The antibody fragment covers a mostly helical face of a helix-turn-helix DNA binding domain protein, where a nonpolar patch lies among charged side chains and short loops. All structures and binding effects here are computed predictions, and experiments could show something different.

Target sequence: MLSTGATISRTVENLLAIMVSEDRDRLAGSTVRRVYSEKLKALATHLGVSEAYLPRKIQAGTWDAKELDQLAEFFEMWPGDFVPGPGDAETETEKA

Starting design: VH: QVQLQESGAELVRPGASVKLSCKASGYTSTLAYMNWVKQRPGQGLEWIGNIYVDDGIINYNQKFKDKATLTVDKSSNTAYIQLSSPTSEDSAVYYCTRTRLVKSYWGQGTTLTVSA VL: DIQLTQSPALMSASPGEKVTMTCSASSSVDRMYWYQQKPRSSPKPWIYLASNLASGVPARFSGSGSGTSYSLTISSMEAEDAATYYCQQSSGSSSTFGGGTKLELK

The predicted pose of the binder on its target:
């Protein structure tokens, strides 16, 4: 069974990869490495941690409740979207 | 949660330029796309284009590049679509959408009617 | 641009029937989404990334597919499922909707 911290980290890595793909489509001539570095910097700034520390934090999976809320805010998702659970973890409020 | 509020219904004469708006509120970042989607009565959905809020880079559906102009006011989180020289074929509901990664958010739609 | 062809354009199903509709792409797509739209309402996100149910979507719905071939399945039709369903591909720099499948209650 994967830890909750490891699951959150996997979700963060997947979302960053999607952002990189979108930026490369929008920014012709960009490299994966450059675009990834820019997104990692933006996330580090949002979390209030250094760029050098963030990769270690992701690898260690050391997330607390405040940081989970910050991740949800940064990616415009619910905190539950970062943890295992079909349907419930991906629930969002609809407005019509 | 992100909410999108579109401007109200418009009735315009052919040729009179019109500009529709869509304000995003809630926890919003500039690292997201604002899209516009057209739906004529009884017909399907057409993607018009998007604009990335952070840098203002626009992508148009080729069909609409001479009809629509997309802009965004980063400070107010408001996206705009301006339609040049409207004709009856531009009569439709215009949806504003915000796409961030795996999620999309939809406005309520703005009805545009072009009649003489 | 990638074209999406939805089939069938119109279908009917009785309560309890299994429903399957398809979305075919002219070339491989990055991200596939499905929307449900009822009359006089905006489209609602229904399935994201081909197979993940959006918030509030009943478990009887499922999505599958990859590359150029995608489907939406309802394991057991309910009256409330009567609606038009649209597929959408997105790449960040472009997006396309399918023409829609109108599902009616028989």
């Amino acid at each position: 069974m994967l830890s909750t911290g490891a699951t959150i980290s996997r979700t963060v890595e997947n979302l960053l990869a999607i952002m990189v793909s979108e930026d490369r489509d929008r920014l012709a001539g960009s490299t994966v490495r450059r675009v990834y570095s820019e997104k990692l910097k933006a996330l580090a700034t949002h979390l209030g941690v250094s760029e050098a520390y963030l990769p270690r934090k992701i690898q260690a999976g050391t997330w607390d409740a405040k940081e989970l809320d910050q991740l949800a805010e940064f990616f415009e998702m619910w905190p539950g979207d970062f943890v295992p659970g079909p349907g419930d973890a991906e629930t969002e409020t609809e407005k019509a | 949660q992100v909410q999108l509020q579109e401007s109200g219904a418009e009735l315009v004469r052919p040729g009179a330029s019109v500009k529709l708006s869509c304000k995003a509120s809630g926890y919003t970042s500039t690292l997201a796309y604002m899209n516009w989607v057209k739906q004529r009565p009884g017909q399907g959905l057409e993607w018009i284009g998007n604009i990335y809020v952070d840098d203002g880079i626009i992508n148009y559906n080729q069909k609409f590049k001479d009809k629509a102009t997309l802009t965004v006011d980063k400070s107010s989180n408001t996206a705009y679509i301006q339609l040049s020289s409207p004709t009856s074929e531009d009569s439709a509901v215009y949806y504003c959408t915000r796409t961030r990664l795996v999620k999309s958010y939809w406005g309520q739609g703005t009805t545009l009617t072009v009649s003489a | 641009d990638i074209q999406l062809t939805q089939s069938p354009a119109l279908m009917s199903a009785s309560p309890g029937e299994k429903v399957t509709m398809t979305c075919s792409a002219s070339s491989s797509v990055d991200r596939m989404y499905w929307y449900q739209q009822k009359p006089r309402s905006s489209p609602k996100p229904w399935i994201y990334l081909a197979s993940n149910l959006a918030s509030g979507v009943p478990a009887r719905f499922s999505g599958s597919g990859s590359g150029t071939s995608y489907s939406l399945t309802i394991s057991s039709m309910e009256a409330e499922d009567a609606a038009t369903y649209y597929c959408q591909q997105s790449s960040g720099s472009s997006s396309t909707f399918g023409g829609g499948t109108k599902l009616e209650l028989k």

Binder residues carry the label VH or VL and are numbered sequentially along each chain. Unlabelled residues belong to the target.

## VH 100 and 102

What happens with R to Y at position 100 and V to I at position 102, both in CDR-H3? VH R100 hydrogen-bonds to the F74 backbone and rests against F75 and E76, while VH V102 touches M77.

Predicted affinity rises, and both substitutions are kept. The tyrosine preserves the arginine's contacts and adds M19, the isoleucine only grazes I18, and VH K103 loses M77 and D81. These mixed changes do not reveal which substitution helps.

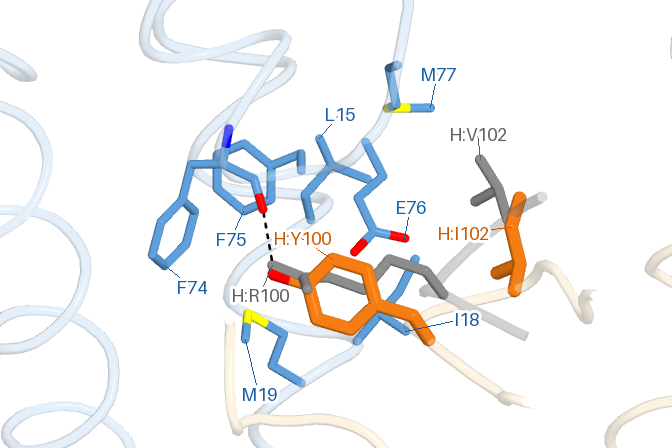
VH R to Y at position 100 and V to I at position 102 near M19 and F74 to M77, with old side chains gray, new ones orange and target residues blue. Each close-up shows one of several predicted models, with close polar atoms joined by dashes; some don't hold up in repeat predictions, and the text doesn't count them.

## VH 55 and 100

How does the best design so far respond to D to Y at position 55 and Y to P at position 100 in VH? The aspartate, in CDR-H2, forms a salt bridge with R26, and the tyrosine touches M19 and F74 to E76.

The candidate is expected to be a weaker binder and is dropped. VH Y55 hydrogen-bonds to D23, E38 and K39, but the proline retains only E76. Losing the salt bridge and the F74 backbone bond probably outweighs the gains.

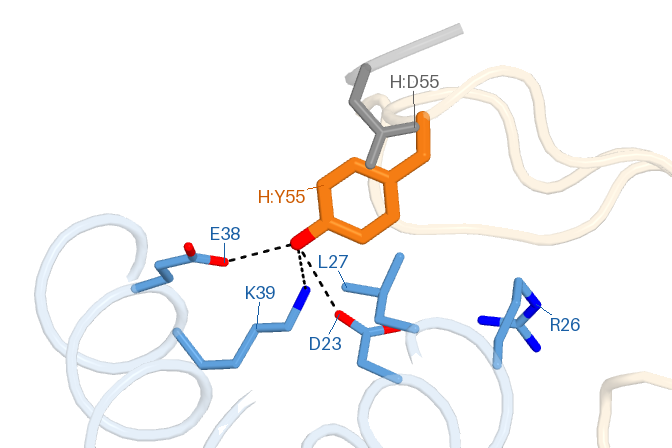
VH D to Y at position 55, with D23, R26, E38 and K39.

## VH 52 and 55, VL 92

What about Y to Q at position 52 and D to W at position 55 in VH, plus G to D at position 92 in VL? Both VH residues engage R26, the tyrosine also hydrogen-bonds to K39, and the CDR-L3 glycine's backbone bonds to D25.

Predicted affinity falls sharply. The binder shifts, giving up those hydrogen bonds and the R26 salt bridge. VL D92 lands beside E22, where like charges probably repel.

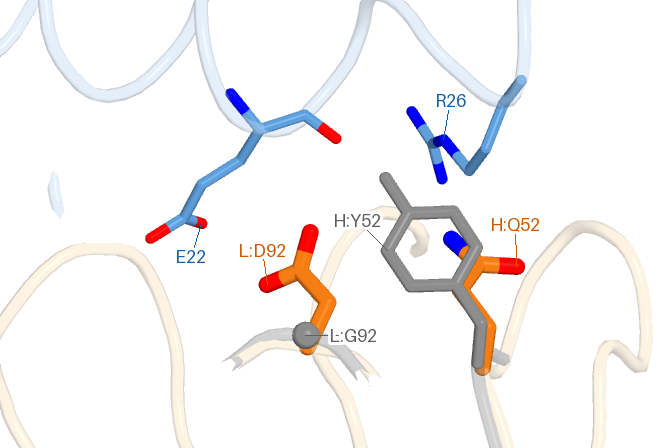
VL G to D at position 92 and VH Y to Q at position 52, superimposed near E22 and R26.

## VH 52 and VL 92

What follows from VH Y to H at position 52 with VL G to R at position 92? The old residues contact R26 and K39, and D25, respectively.

The pair is predicted to impair binding severely. No reliable binding arrangement emerges, so the cause is uncertain, though VL 92 may have little room for a side chain.

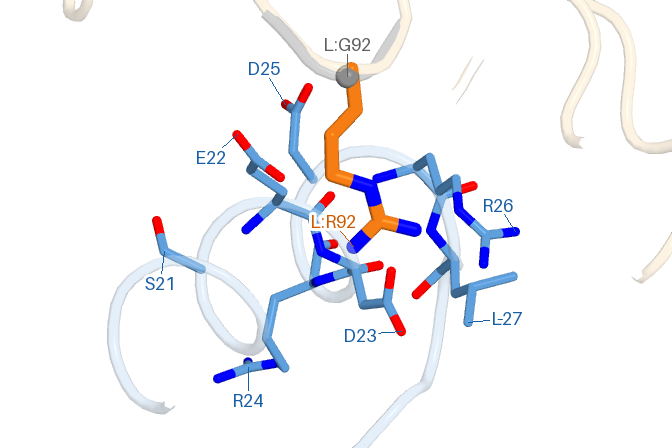
VL G to R at position 92, overlaid on the earlier design beside S21 to L27.

## VH 31, VL 54 and 90

How does VH L to W at position 31 fare alongside A to E at position 54 and S to G at position 90 in VL? The CDR-H1 leucine touches M19, while neither VL residue has a consistent target contact.

This candidate is expected to be a stronger binder, and all three substitutions carry forward. The tryptophan spans M19, E38, K39 and A42, VH K103 regains its D81 salt bridge, and VH Y52 loses K39. The broad ring plausibly covers more helical surface, although indirect effects from VL cannot be excluded.

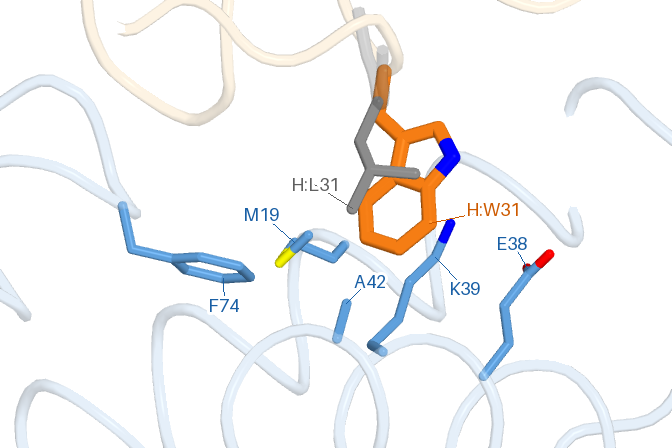
VH L to W at position 31, with M19, E38, K39 and A42.

## VH 101 and 105

What do L to R at position 101 and Y to N at position 105 do in CDR-H3? VH L101 sits against L15, M19 and F75, and VH Y105 hydrogen-bonds to the E76 backbone.

Predicted affinity falls steeply, and the candidate is discarded. The binder moves, the arginine bonds to the F74 backbone but loses L15, and the asparagine leaves E76. A charge probably suits this nonpolar patch poorly.

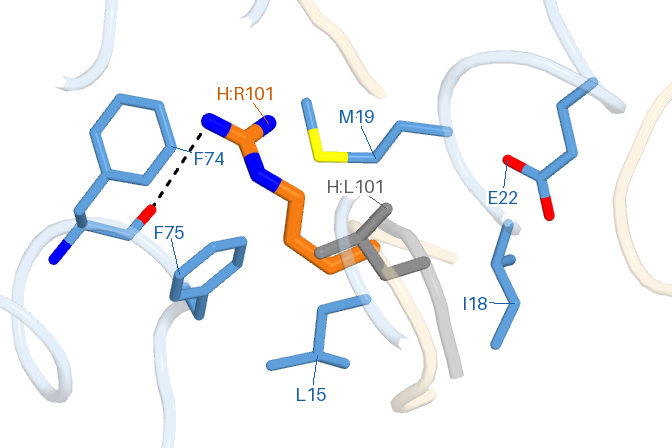
VH L to R at position 101, with L15, M19, F74 and F75.

## VH 27 and 33

What is the effect of Y to T at position 27 and Y to Q at position 33 in CDR-H1? VH Y27 lies against H46, E73 and F74, whereas VH Y33 just brushes R26.

A much weaker binder is expected. The complex cannot be modelled dependably, but threonine may be too short to replace the ring at VH 27.

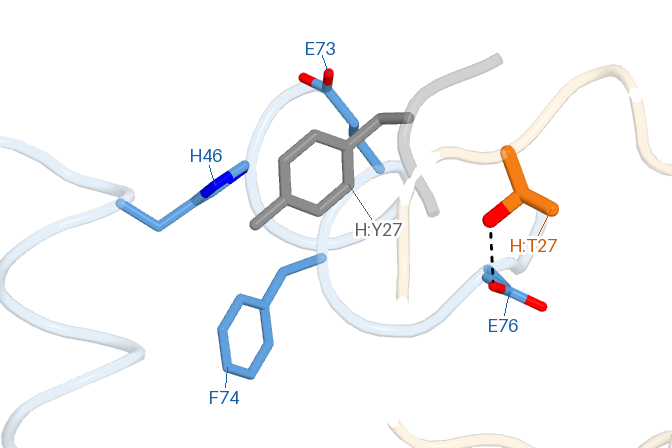
VH Y to T at position 27, with H46, E73 and F74.

## VH 57 and 103

Where do I to F at position 57 and K to P at position 103 in VH lead? The CDR-H2 isoleucine grazes R26 and L27, and the CDR-H3 lysine touches M77 and pairs with D81.

Together they are predicted to impair binding greatly, leaving the binder's placement uncertain. Proline cannot form the salt bridge and may also distort the loop.

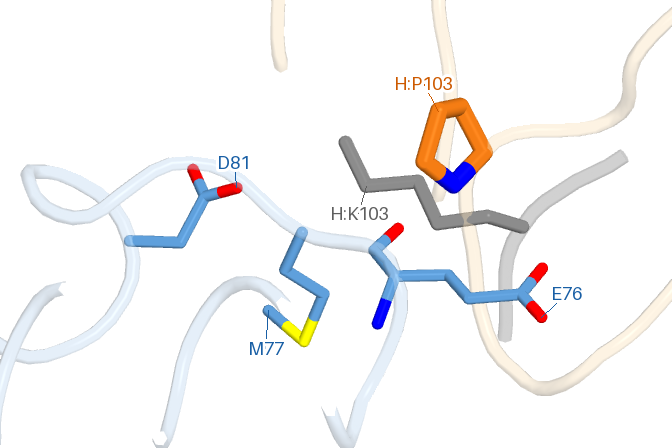
VH K to P at position 103, with M77 and D81.

## VH 27 and 33 again

What if VH takes Y to E at both position 27 and position 33? These rings meet H46, E73 and F74, and more faintly R26.

Predicted affinity falls a long way. There are no trustworthy contacts to inspect, but VH E27 would remove a ring and bring negative charge near E73 and E76, a likely mismatch.

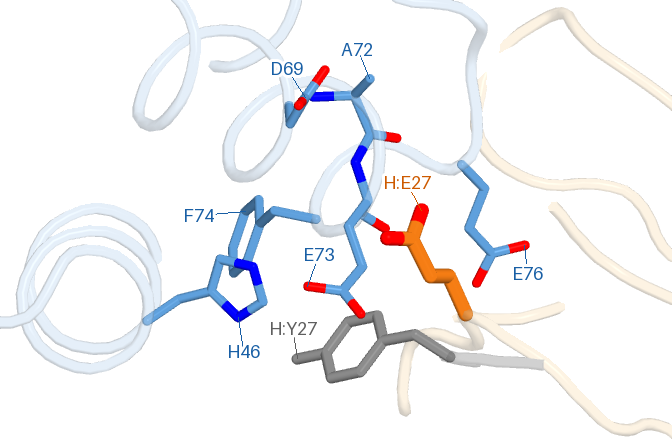
VH Y to E at position 27, overlaid on the earlier design near H46, E73 and E76.

## VH 52 and 55

How do Y to L at position 52 and D to Y at position 55 in VH compare? The present tyrosine leans on R26, and the aspartate balances that arginine's charge.

The candidate is expected to be a far weaker binder, with no well-defined position on the target. Removing both of these R26 partners at once may be responsible.

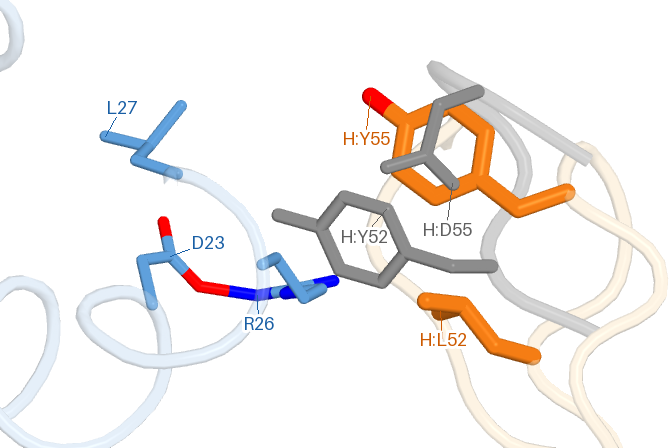
VH Y to L at position 52 and D to Y at position 55, with D23, R26 and L27.

## VH 32 and 57

What comes of A to N at position 32 and I to E at position 57 in VH? The CDR-H1 alanine has no lasting target contact, and the isoleucine skims R26 and L27.

Predicted affinity falls heavily. The modelled arrangement is unreliable, and the few original contacts do not explain so large a loss.

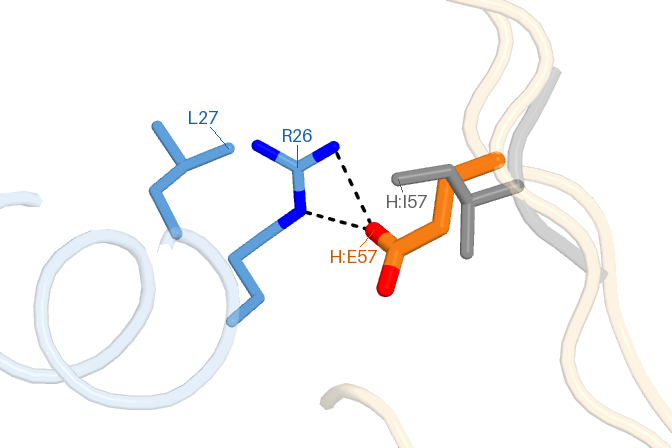
VH I to E at position 57, with R26 and L27.

## VH 100 and VL 48

What results from VH Y to R at position 100, restoring the starting residue, with VL Y to F at position 48? VH Y100 contacts F74 to E76, while the VL framework tyrosine makes no regular target contact.

The combination is predicted to improve binding and becomes the best design so far. The arginine keeps the F74 backbone bond and now forms a salt bridge with E76, VL F48 brushes D81, and VH I102 gains M77. The charge pairing may help, but arginine and tyrosine are never compared alone.

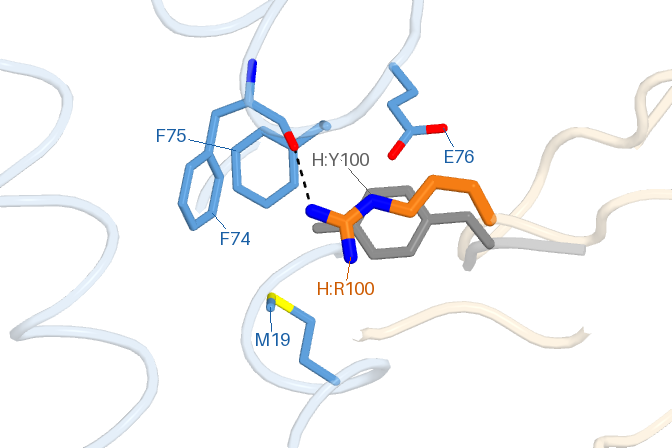
VH Y to R at position 100, with F74, F75 and E76.

## VH 55, 101 and 105

How does VH take D to R at position 55, L to N at position 101 and Y to M at position 105? The old residues supply the R26 salt bridge, contact with L15, I18, M19 and F75, and a bond to the E76 backbone.

Predicted affinity falls markedly, so none is retained. VH R55 faces the like-charged R26, the asparagine keeps only M19, and the methionine loses E76. Repulsion and lost nonpolar contact probably both contribute.

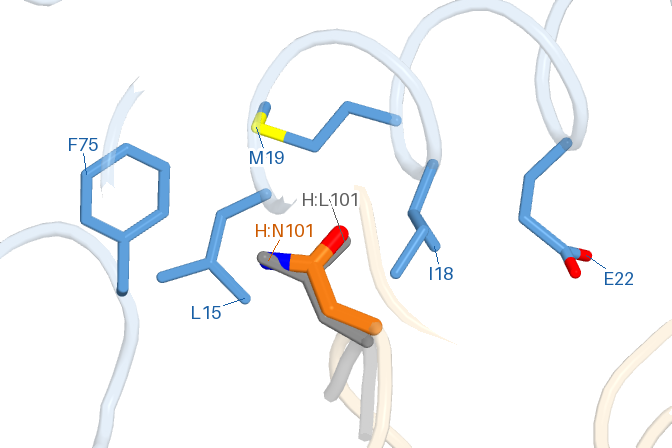
VH L to N at position 101, with L15, I18, M19 and F75.

## VH 27 and 28

What changes with Y to L at position 27 and T to S at position 28 in CDR-H1? VH Y27 hydrogen-bonds to H46 and touches E73, while VH T28 grazes E76.

A weaker binder is expected, and the candidate is set aside. The serine bonds to E73, F74 and E76, but the leucine merely brushes E76 and VH R100 loses its salt bridge. The new bonds apparently cannot offset the losses.

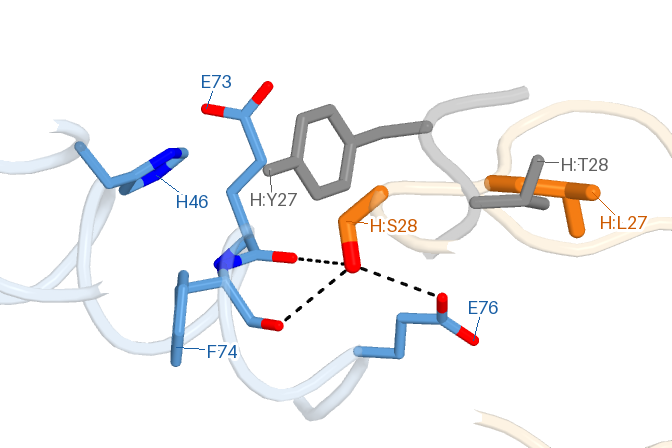
VH Y to L at position 27 and T to S at position 28, with H46, E73, F74 and E76.

## VH 33 and 100

What about Y to W at position 33 and R to H at position 100 in VH? The tyrosine lightly touches E22 and R26, and the arginine holds F74 to E76.

These substitutions are predicted to impair binding strongly. The tryptophan settles against R26, while the histidine bonds to the backbone of F75 instead of F74 and forms no salt bridge. It may be too short for the role, though the tryptophan could share responsibility.

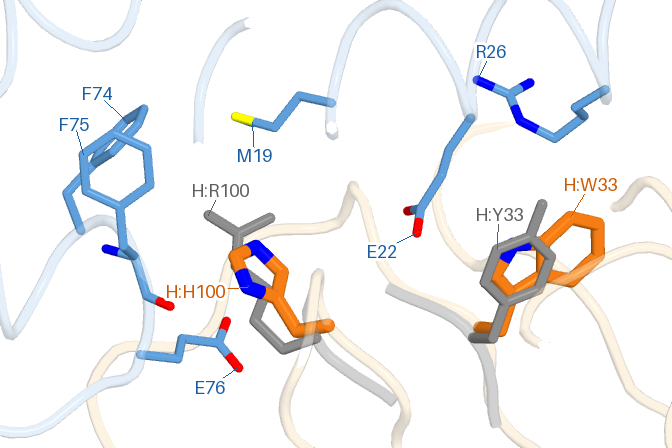
VH Y to W at position 33 and R to H at position 100, with R26 and F74 to E76.

## VH 29 and 98

What do S to K at position 29 and R to V at position 98 in VH bring? Both old residues engage E76, the CDR-H1 serine through its backbone and the CDR-H3 arginine through a salt bridge.

Predicted affinity falls substantially. Neither replacement holds the target, and the binder shifts, pulling VH Y27 off H46 and E73. VH T28 picks up E76, but probably cannot replace two anchors.

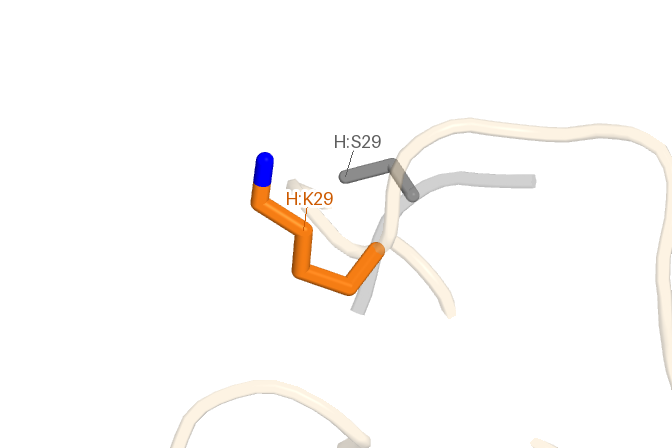
VH S to K at position 29 in the superimposed designs, with no target residue near enough to draw.

## VH 57 and 102

How do I to F at position 57 and I to L at position 102 in VH perform? The first isoleucine touches R26, and the second L15 and M77.

The candidate is expected to be a much weaker binder. The phenylalanine keeps R26, and the leucine trades M77 for I18. Such modest contact changes leave the size of the loss unexplained.

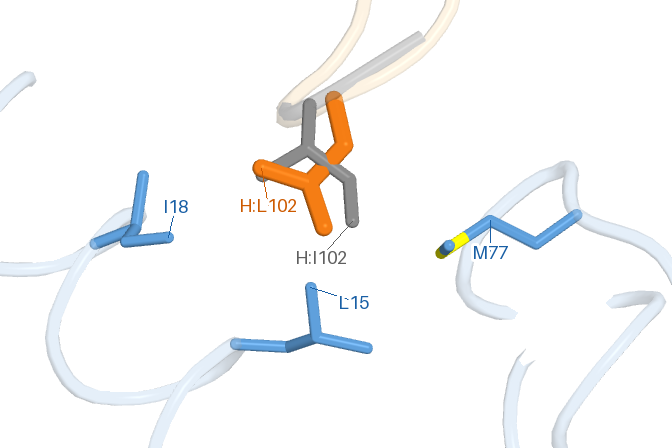
VH I to L at position 102, with L15, I18 and M77.

## VH 27 and 57

What happens with Y to W at position 27 and I to F at position 57 in VH? The tyrosine engages H46 and E73, and the isoleucine R26.

Predicted affinity falls, and neither substitution is adopted. The phenylalanine still meets R26, but the binder shifts, the tryptophan only skims E76, and VH S29 loses its hydrogen bond. The larger ring may not fit the tyrosine's place.

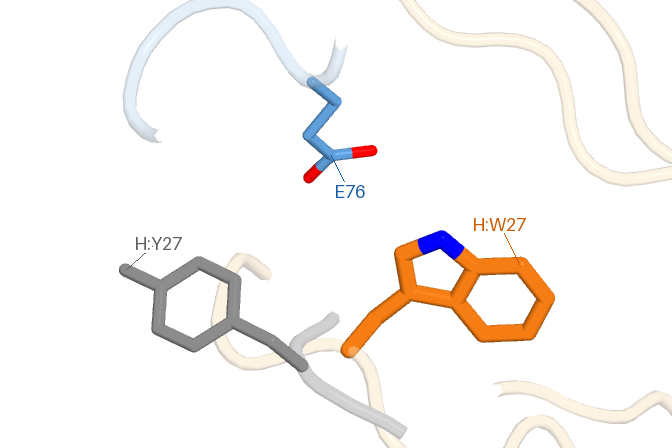
VH Y to W at position 27 in the superimposed designs, with E76.

## The resulting design

The best design overall is the candidate that restores VH R100 and adds VL F48. It also carries VH W31, VH I102, VL E54 and VL G90. Its interface is confidently modelled, and it is expected to be a much stronger binder than the start.

Final design: VH: QVQLQESGAELVRPGASVKLSCKASGYTSTWAYMNWVKQRPGQGLEWIGNIYVDDGIINYNQKFKDKATLTVDKSSNTAYIQLSSPTSEDSAVYYCTRTRLIKSYWGQGTTLTVSA VL: DIQLTQSPALMSASPGEKVTMTCSASSSVDRMYWYQQKPRSSPKPWIFLASNLESGVPARFSGSGSGTSYSLTISSMEAEDAATYYCQQGSGSSSTFGGGTKLELK

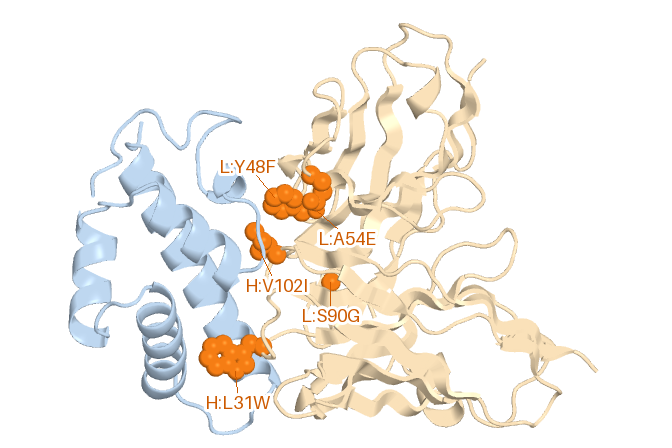
The whole final complex, with the target pale blue, the binder pale orange and side chains that differ from the start as orange spheres.

## What this target wants

The predictions favor nonpolar side chains against L15, I18, M19, F75 and M77, supplied by VH L101 and VH I102. They also favor a broad ring at VH 31, reaching from M19 to A42, and tyrosine at VH 27 beside H46 and E73.

E76 is the polar hub, held by arginines at VH 98 and 100 and by hydrogen bonds from VH S29 and VH Y105. VH 100 needs a long side chain that can bond to the F74 backbone. Around the edge, VH D55 pairs with R26, supported by VH Y52 and VH I57, while VH K103 pairs with D81 and VL R31 with E22.

The predictions argue against polar residues at VH 101, prolines at VH 100 or 103, like charges beside R26 or E22, and replacing VH Y27 or VL G92. Because substitutions always come in groups, each preference is an inference.